# Designing a minibinder against the mini-circle protein

The target is the mini-circle protein.

Target sequence: MTTARPLDSEELASTAPERALLEAFIDVYRDVIIAKLRGLSEDDARRSLVPSLTTLIGLVKHAAAVERHWFQHCLEQQRREQITGNSFGDDASWQVSSDETVADVILEYTVVCDRSRQIAAGFALDDTVPHPRLGRVSLRYIYVHMIRELARHCGQADILREQIDGMIVD

Starting binder sequence: DDDFDDIFDEFFDNRDDLIKALKILIKYLIKLIKKSKGKKGKKKKKKHGKNSSSFFDDFSDFEGVFGDIIAVLRMILKVLKALAR

Co-folded model of the target and the binder:
């Protein structure tokens, strides 16, 4: 291999204990979804390219709501009315107000991710909390669900970015 | 974490962008502090029983807003460290 790319953080964790591996996978996708906004104008970030509500900036806004749902509402058991911002992950979670810039949305998501890490640090992987539909959920389940959630959205972001300016990002 | 791997630096990599990020984070911090004061401005009677839900609700609400404030402060510190370089 004459031009092998550097290993990313989840590849560096390939022999790590389960918790570190799961966190590395989540963190990679947290970074990737933000990276899809790099270099875009405010208008391009908001372009409606599919019939659904999905836009590049909306994906990051929605990701923040999913983070709040699983870590703040489910894991930490905060009531939704006490959580700052959308925690439902519903259609409203895709909405970005006219006074929010790409920088606002990225910084908000970064803060929410740090909040998620702080909350998760208080739990072991096997610790469980009540969940209204599933009965109980473990931190391990939440981590696996987050990886799946973010990876699917990163794939959506890849296609949208390619449609906007032809960028193919690995 | 390592600056080499930090996606933050890709978006906020010059002095003007870092100052912009700082302004955004301070605005967010002020919003959180106002929300915290609103909760403390309402007098609450403590009630105890087998299901001390009122106590757990108060503790959870306080820890939530406090945790949000800490997260914003950590990001502000990161921006200030970048400006100092």
């Amino acid at each position: 291999m004459t031009t092998a790319r550097p290993l990313d953080s989840e590849e560096l964790a390939s022999t790590a204990p389960e918790r570190a591996l799961l966190e590395a996978f989540i963190d990679v996708y947290r970074d990737v979804i933000i990276a899809k906004l790099r270099g875009l104008s405010e208008d391009d970030a908001r372009r409606s390219l599919v019939p659904s509500l999905t836009t590049l900036i909306g994906l990051v806004k929605h990701a923040a709501a999913v983070e709040r749902h699983w870590f703040q509402h489910c894991l930490e058991q905060q009531r939704r009315e006490q959580i700052t911002g959308n925690s439902f992950g519903d259609d409203a979670s895709w909405q970005v107000s006219s006074d929010e810039t790409v920088a606002d949305v990225i910084l908000e998501y970064t803060v929410v991710c740090d909040r998620s890490r702080q909350i998760a640090a208080g739990f072991a992987l096997d610790d469980t909390v009540p969940h209204p539909r599933l009965g109980r959920v473990s931190l391990r389940y939440i981590y696996v669900h987050m990886i799946r959630e973010l990876a699917r959205h990163c794939g959506q972001a890849d296609i949208l970015r390619e449609q906007i300016d032809g960028m193919i990002v690995d | 974490d390592d600056d080499f791997d930090d996606i933050f630096d890709e978006f906020f990599d010059n002095r003007d962008d870092l100052i912009k990020a700082l302004k955004i984070l301070i605005k967010y911090l002020i919003k959180l502090i106002k929300k915290s004061k609103g909760k403390k401005g309402k007098k609450k009677k403590k009630k105890h029983g087998k299901n001390s839900s009122s106590f757990f609700d108060d503790f959870s609400d306080f820890e939530g807003v406090f945790g949000d404030i800490i997260a914003v402060l950590r990001m502000i510190l990161k921006v200030l460290k970048a400006l100092a370089r």

All structures and binding effects described here were computed, not measured.

## Variant 1

The binder's first substitutions were tyrosine 28 to methionine, serine 60 to glycine and glycine 67 to alanine. Tyr28 had rested against the target's Glu108 and Val111; the other two only grazed the target.

The set was predicted to be helpful and became the incumbent. Met28 met the target's Leu107 and Glu108, Ala67 reached its Arg115, and Gly60 made no lasting contact. Methionine's flexibility or alanine's preference for helices may have contributed.

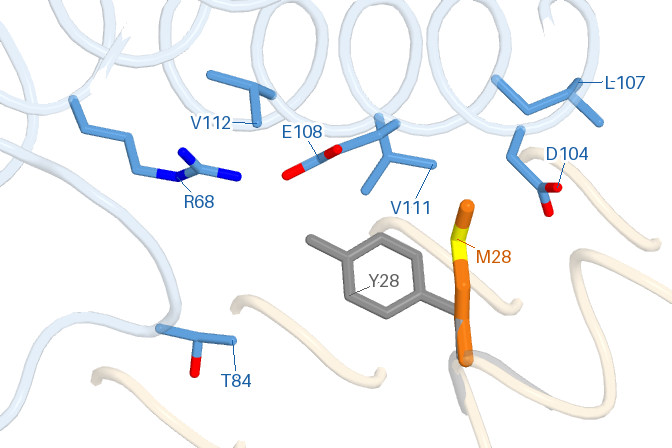
Tyrosine 28 to methionine near target Leu107, Glu108 and Val111, with the old side chain gray, the new one orange and target residues blue. These views use one predicted model apiece and draw its polar contacts as dashes; the description keeps to bonds found in a majority of the models.

## Variant 2

This variant changed phenylalanine 4 to tryptophan, phenylalanine 11 to leucine and alanine 67 to isoleucine. On the target, Phe4 had touched Thr110 and Arg117, Ala67 had touched Arg115, and Phe11 had covered Ile34, Ala35, Leu37, Arg38 and Ile106.

The predicted effect was severely deleterious, leaving no reliable binding mode. Leucine may have underfilled the largely nonpolar patch, or either enlarged residue may have crowded the interface.

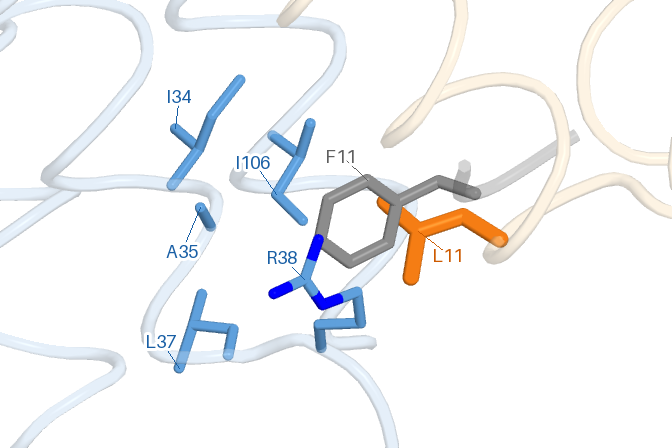
Phenylalanine 11 to leucine near target Ile34, Arg38 and Ile106.

## Variant 3

Next came isoleucine 7 to alanine, phenylalanine 11 to histidine and leucine 32 to glutamate. Ile7 had contacted target Asp31 and Ile34, beside Phe11's patch, and Leu32 had contacted target Thr84.

Together they were predicted to be very harmful, and the binder could not be placed with confidence. Each reduced hydrophobicity, a plausible cost, since burying nonpolar surface drives association.

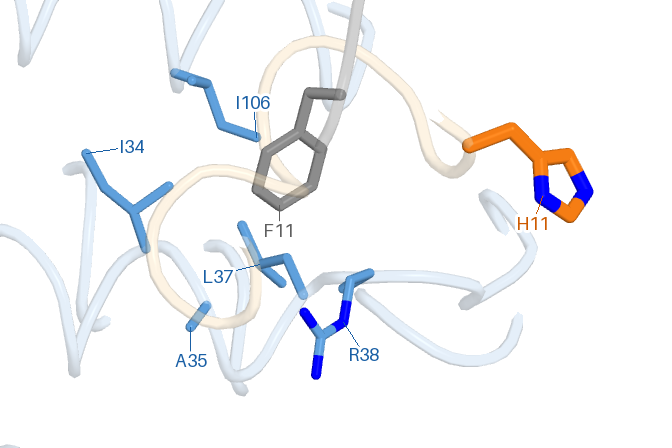
Phenylalanine 11 to histidine, overlaid on the earlier pose, near target Ile34, Arg38 and Ile106.

## Variant 4

Phenylalanine 11 to leucine returned, with glutamate 10 to tyrosine and lysine 35 to tyrosine. Glu10 had formed a salt bridge with target Arg38, alongside Phe11. Lys35 had hydrogen-bonded to target Thr84 and the backbone of Gln82.

This combination was predicted to be strongly deleterious, with no dependable pose. Losing both a charge pair and the ring beside it probably undermined the contact around target Arg38.

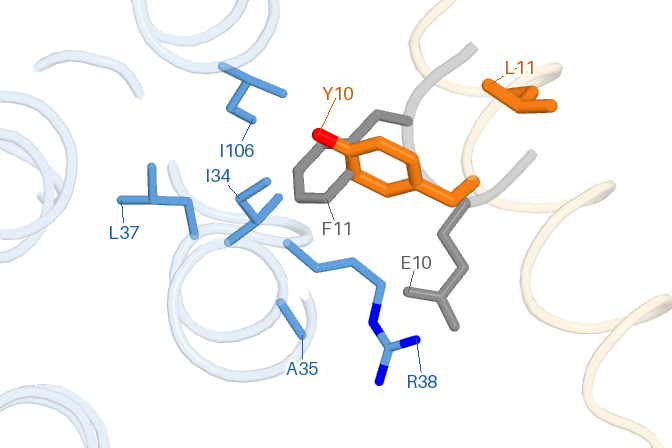
Phenylalanine 11 to leucine and glutamate 10 to tyrosine, overlaid on the earlier pose, near target Ile34 and Arg38.

## Variant 5

The substitutions were isoleucine 7 to valine, methionine 28 to arginine and leucine 32 to glutamate. The originals had touched target Asp31 and Ile34, Leu107 and Glu108, and Thr84, respectively.

They were predicted to be highly harmful, and no trustworthy complex emerged. Although arginine could in principle pair with target Glu108, new charges on a hydrophobic helix face may have cost more.

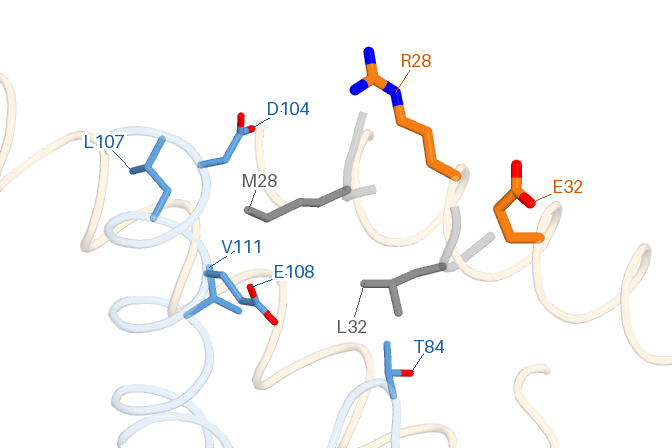
Methionine 28 to arginine and leucine 32 to glutamate, overlaid on the earlier pose, near target Thr84, Leu107 and Glu108.

## Variant 6

Here the binder received aspartate 13 to proline, aspartate 17 to glutamate and lysine 27 to arginine. None of the originals had a persistent target contact.

The variant was predicted to be beneficial and replaced the incumbent. Arg27 formed a salt bridge with target Asp104, perhaps aided by its longer reach. Pro13 and Glu17 stayed off the target, though proline may have stiffened its loop.

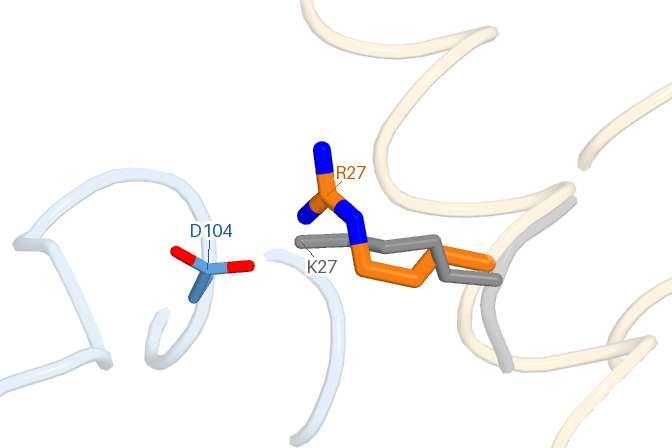
Lysine 27 to arginine beside target Asp104.

## Variant 7

This variant combined phenylalanine 4 to asparagine, phenylalanine 8 to leucine and alanine 21 to asparagine. Phe4 had leaned on target Thr110 and Ala21 on Leu107, which Phe8 only brushed.

The prediction was of a very harmful change. Asn21 still touched Leu107, but Asn4 and Leu8 lost contact, as did the binder's Ile7, and Glu10's salt bridge disappeared. Removing both rings apparently loosened the first helix.

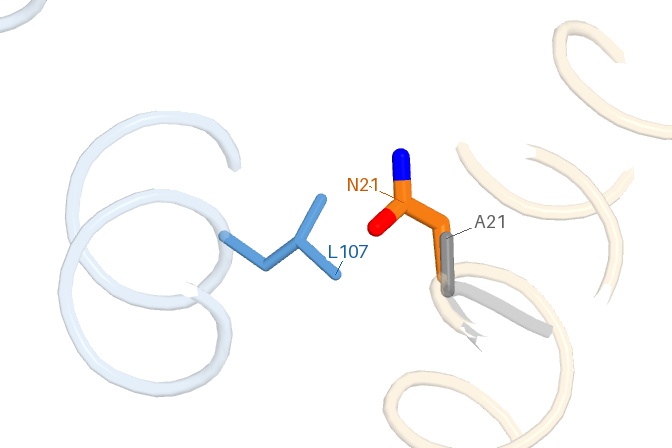
Alanine 21 to asparagine beside target Leu107.

## Variant 8

Isoleucine 7 to alanine was paired with valine 72 to tyrosine. Ile7 had lain against target Asp31 and Ile34, and Val72 against target Val111.

The pair was predicted to be severely deleterious and gave no credible pose. Alanine may have left a gap, or tyrosine may have been too bulky.

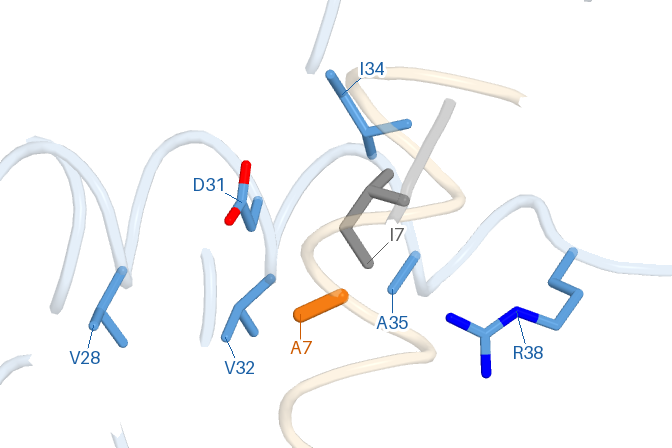
Isoleucine 7 to alanine, overlaid on the earlier pose, near target Asp31 and Ile34.

## Variant 9

The binder underwent arginine 27 to isoleucine and aspartate 68 to threonine. Arg27 had paired with target Asp104, while Asp68 had paired with target Arg115 and hydrogen-bonded to Thr84.

These substitutions were predicted to be very harmful. Ile27 lost contact, and Thr68 only skimmed target Val111 and Arg115. The missing salt bridges were the likely cause, although their shares could not be separated.

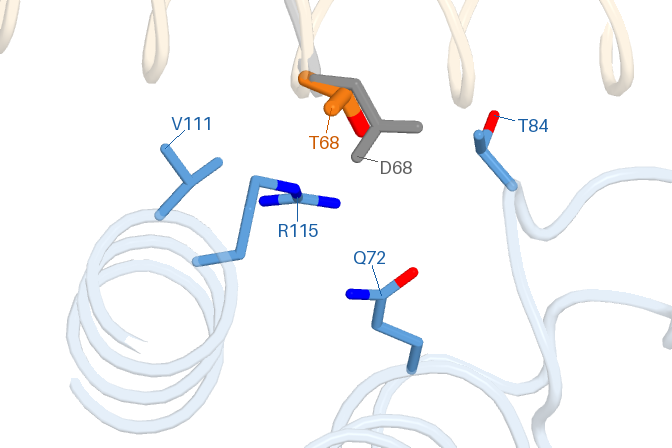
Aspartate 68 to threonine near target Thr84, Val111 and Arg115.

## Variant 10

This round brought leucine 25 to phenylalanine, arginine 27 to lysine and leucine 32 to isoleucine. Leu25 had touched target Leu107, Arg27 had paired with Asp104, and Leu32 had touched Thr84.

The result was predicted to be about neutral, so the incumbent stayed. Phe25 reached both Leu107 and Val111, Lys27 kept the salt bridge, and Ile32 lost contact. Gains and losses may have cancelled, and either positive residue seemed workable at position 27.

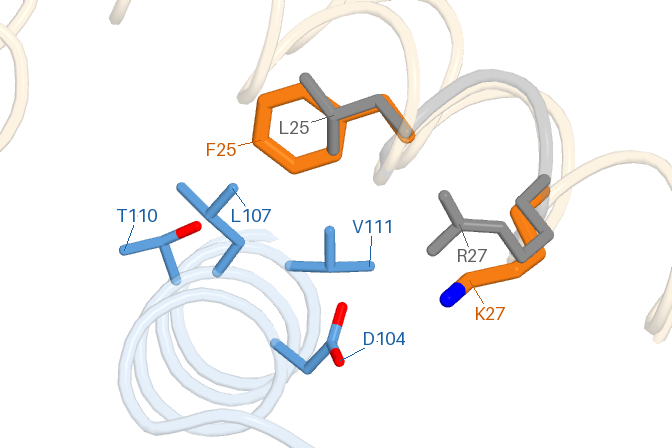
Leucine 25 to phenylalanine and arginine 27 to lysine near target Asp104, Leu107 and Val111.

## Variant 11

The changes were isoleucine 7 to leucine, aspartate 61 to asparagine and methionine 75 to asparagine. Ile7 had met target Asp31 and Ile34, Asp61 had hydrogen-bonded to Gln82, and Met75 had rested on Thr110.

A strongly deleterious effect was predicted, with the binder's placement uncertain. Asn75, short, polar and poorly suited to helices, was one plausible cause.

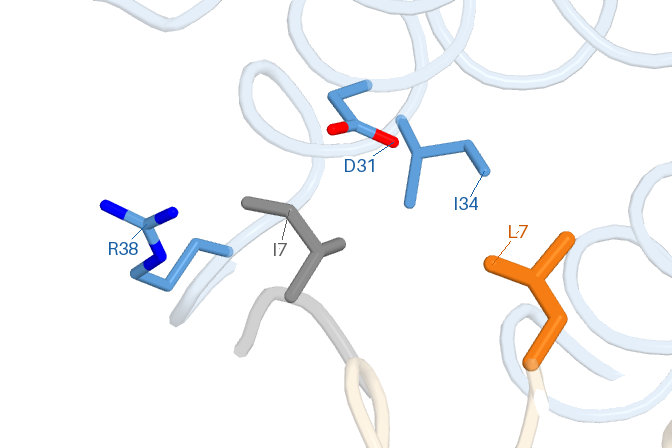
Isoleucine 7 to leucine, overlaid on the earlier pose, near target Asp31, Ile34 and Arg38.

## Variant 12

Isoleucine 7 to threonine accompanied methionine 28 to serine and leucine 32 to glutamate. The outgoing residues had contacted target Asp31 and Ile34, Glu108, and Thr84, respectively.

The trio was predicted to be very harmful, yielding no convincing arrangement. All swapped nonpolar side chains for polar ones, which may have weakened the interface or the binder's own core.

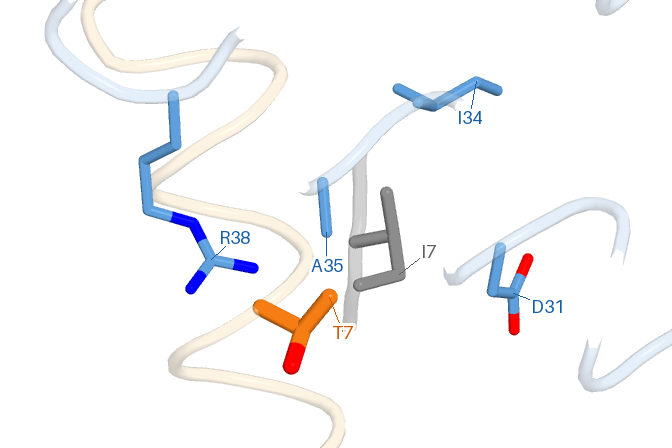
Isoleucine 7 to threonine, overlaid on the earlier pose, near target Asp31 and Ile34.

## Variant 13

This variant carried phenylalanine 4 to glutamate, isoleucine 7 to phenylalanine and lysine 39 to leucine. Phe4 had touched target Thr110, Ile7 had touched Asp31 and Ile34, and Lys39 had grazed Glu81 and Gln82.

The set was predicted to be essentially harmless, but did not displace the incumbent. Glu4 and Leu39 made no stable contact, whereas Phe7 spread over target Ile34, Ile106, Leu107 and Thr110. The new ring may have compensated for the one removed.

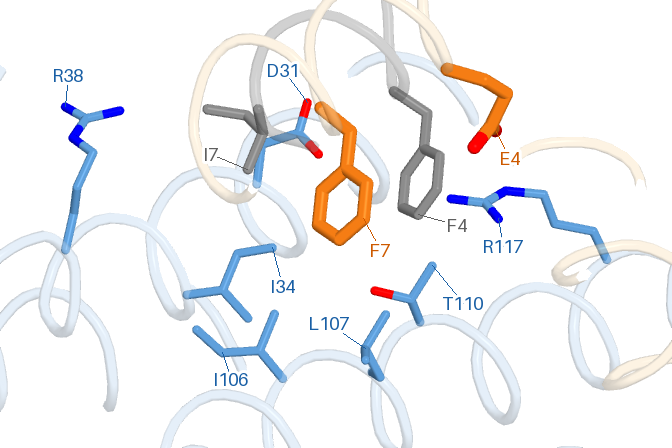
Isoleucine 7 to phenylalanine and phenylalanine 4 to glutamate near target Ile34, Ile106, Leu107 and Thr110.

## Variant 14

The binder took alanine 21 to tyrosine, lysine 35 to asparagine and alanine 71 to phenylalanine. Ala21 had sat against target Leu107 and Ala71 against Arg115, while Lys35 had brushed Ile83 and Thr84.

The outcome was predicted to be highly deleterious, without a reliable pose. One or both rigid rings may have exceeded the space the alanines had occupied.

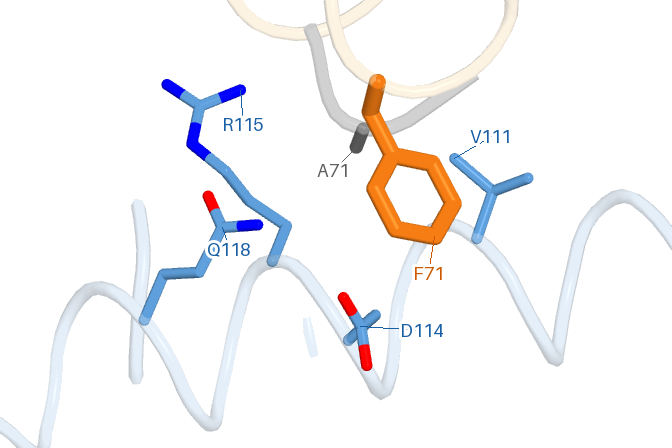
Alanine 71 to phenylalanine near target Val111, Asp114, Arg115 and Gln118.

## Variant 15

Next were isoleucine 24 to valine, alanine 67 to proline and aspartate 68 to glycine. Ile24 had contacted target Ala103, Asp104 and Leu107. Ala67 had touched target Arg115, with which Asp68 paired while also bonding to Thr84.

They were predicted to be very harmful. Val24 lost Ala103, and although Pro67 still met Arg115, Gly68 could form no salt bridge. Adjacent proline and glycine probably also destabilized the third helix.

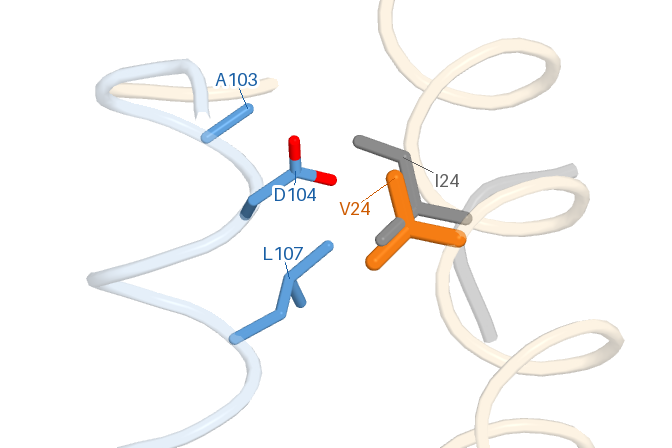
Isoleucine 24 to valine near target Ala103, Asp104 and Leu107.

## Variant 16

Aspartate 3 to arginine was combined with alanine 71 to isoleucine. Asp3 had made no lasting contact, and Ala71 had touched target Arg115.

This pair was predicted to be helpful and became the incumbent. Arg3 formed a salt bridge with target Asp27, despite lying near the like-charged Arg117. Ile71 nestled among target Val111, Asp114, Arg115 and Gln118, probably exploiting the nonpolar portions of those side chains. Either gain could have offset the binder's Ile7 slipping away from target Asp31 and Ile34.

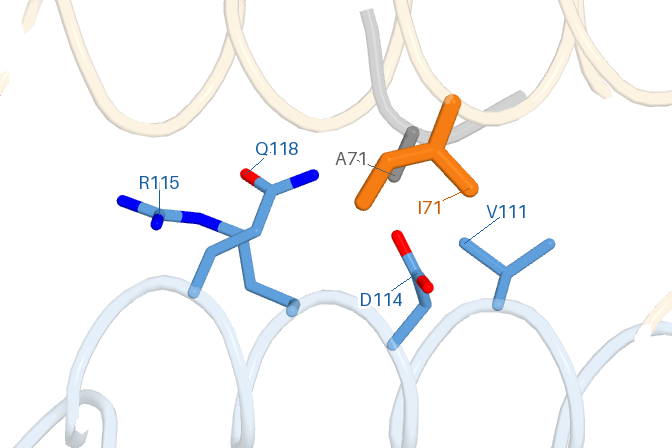
Alanine 71 to isoleucine near target Val111, Asp114, Arg115 and Gln118.

## Variant 17

The substitutions were phenylalanine 4 to valine and isoleucine 24 to proline. Phe4 had lain on target Thr110 and Asp114, and Ile24 on Ala103, Asp104 and Leu107.

The predicted effect was strongly deleterious. Val4 only skimmed Thr110, while Pro24 kept the same neighbors. Lost ring packing or proline's disruption of the second helix could have been responsible.

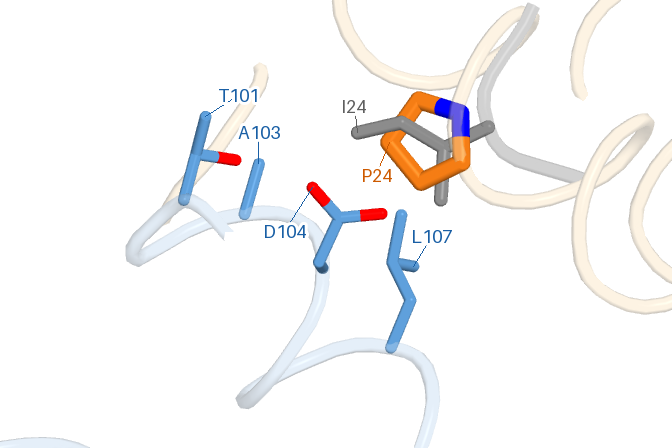
Isoleucine 24 to proline near target Ala103, Asp104 and Leu107.

## Variant 18

This variant introduced isoleucine 7 to methionine, lysine 23 to arginine and isoleucine 24 to valine. Ile7 had lightly touched target Ile34, Ile106 and Thr110, Lys23 had no steady partner, and Ile24 had contacted Ala103, Asp104 and Leu107.

The combination was predicted to be harmful and was not kept. Met7 reached Leu107 and Thr110, Arg23 remained unengaged, and Val24 retained its neighbors. These contacts did not explain the decline, though valine may have fitted less snugly.

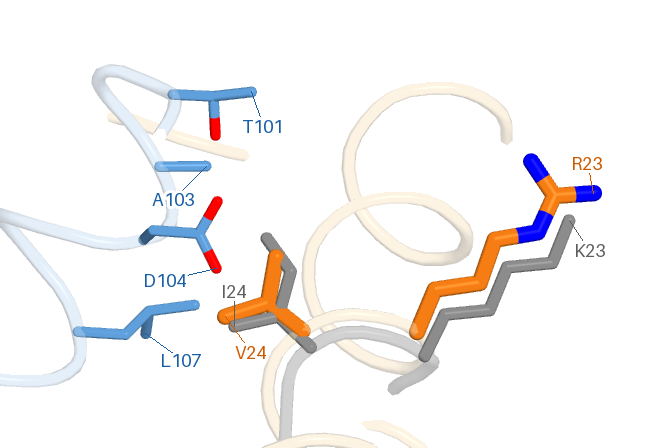
Isoleucine 24 to valine and lysine 23 to arginine near target Ala103, Asp104 and Leu107.

## What the target favors

The best design was variant 16, which also carried the substitutions of variants 1 and 6. It was predicted to be far better than the start, with a confidently modelled interface.

Final binder sequence: DDRFDDIFDEFFPNRDELIKALKILIRMLIKLIKKSKGKKGKKKKKKHGKNSSSFFDDFGDFEGVFADIIIVLRMILKVLKALAR

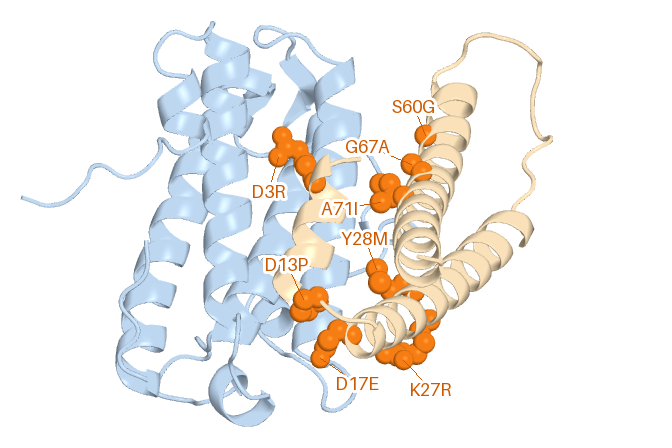
The final complex, with the target pale blue, the binder pale orange and side chains differing from the start as orange spheres.

The predictions favored hydrophobic coverage of the target helix bearing Ala103, Leu107, Thr110 and Val111, supplied by the binder's Phe4, Phe8, Phe12, Ile24, Met28, Ile71, Val72 and Met75. The binder's Phe11 covered target Ile34, Arg38 and Ile106, and every variant replacing it fared badly, though always with other substitutions present.

Around this surface, the predictions favored complementary charges. Positive residues at binder positions 3 and 27 faced target Asp27 and Asp104, and the binder's Arg74 faced Asp114. Acidic residues at binder positions 10, 57 and 68 paired with target Arg38, Arg79 and Arg115.

Because substitutions came in groups, the warnings are inferences. The predictions disfavored making the hydrophobic face smaller or more polar without compensation, removing its flanking salt bridges, placing rings at binder positions 21, 71 or 72, and putting proline inside the contacting helices.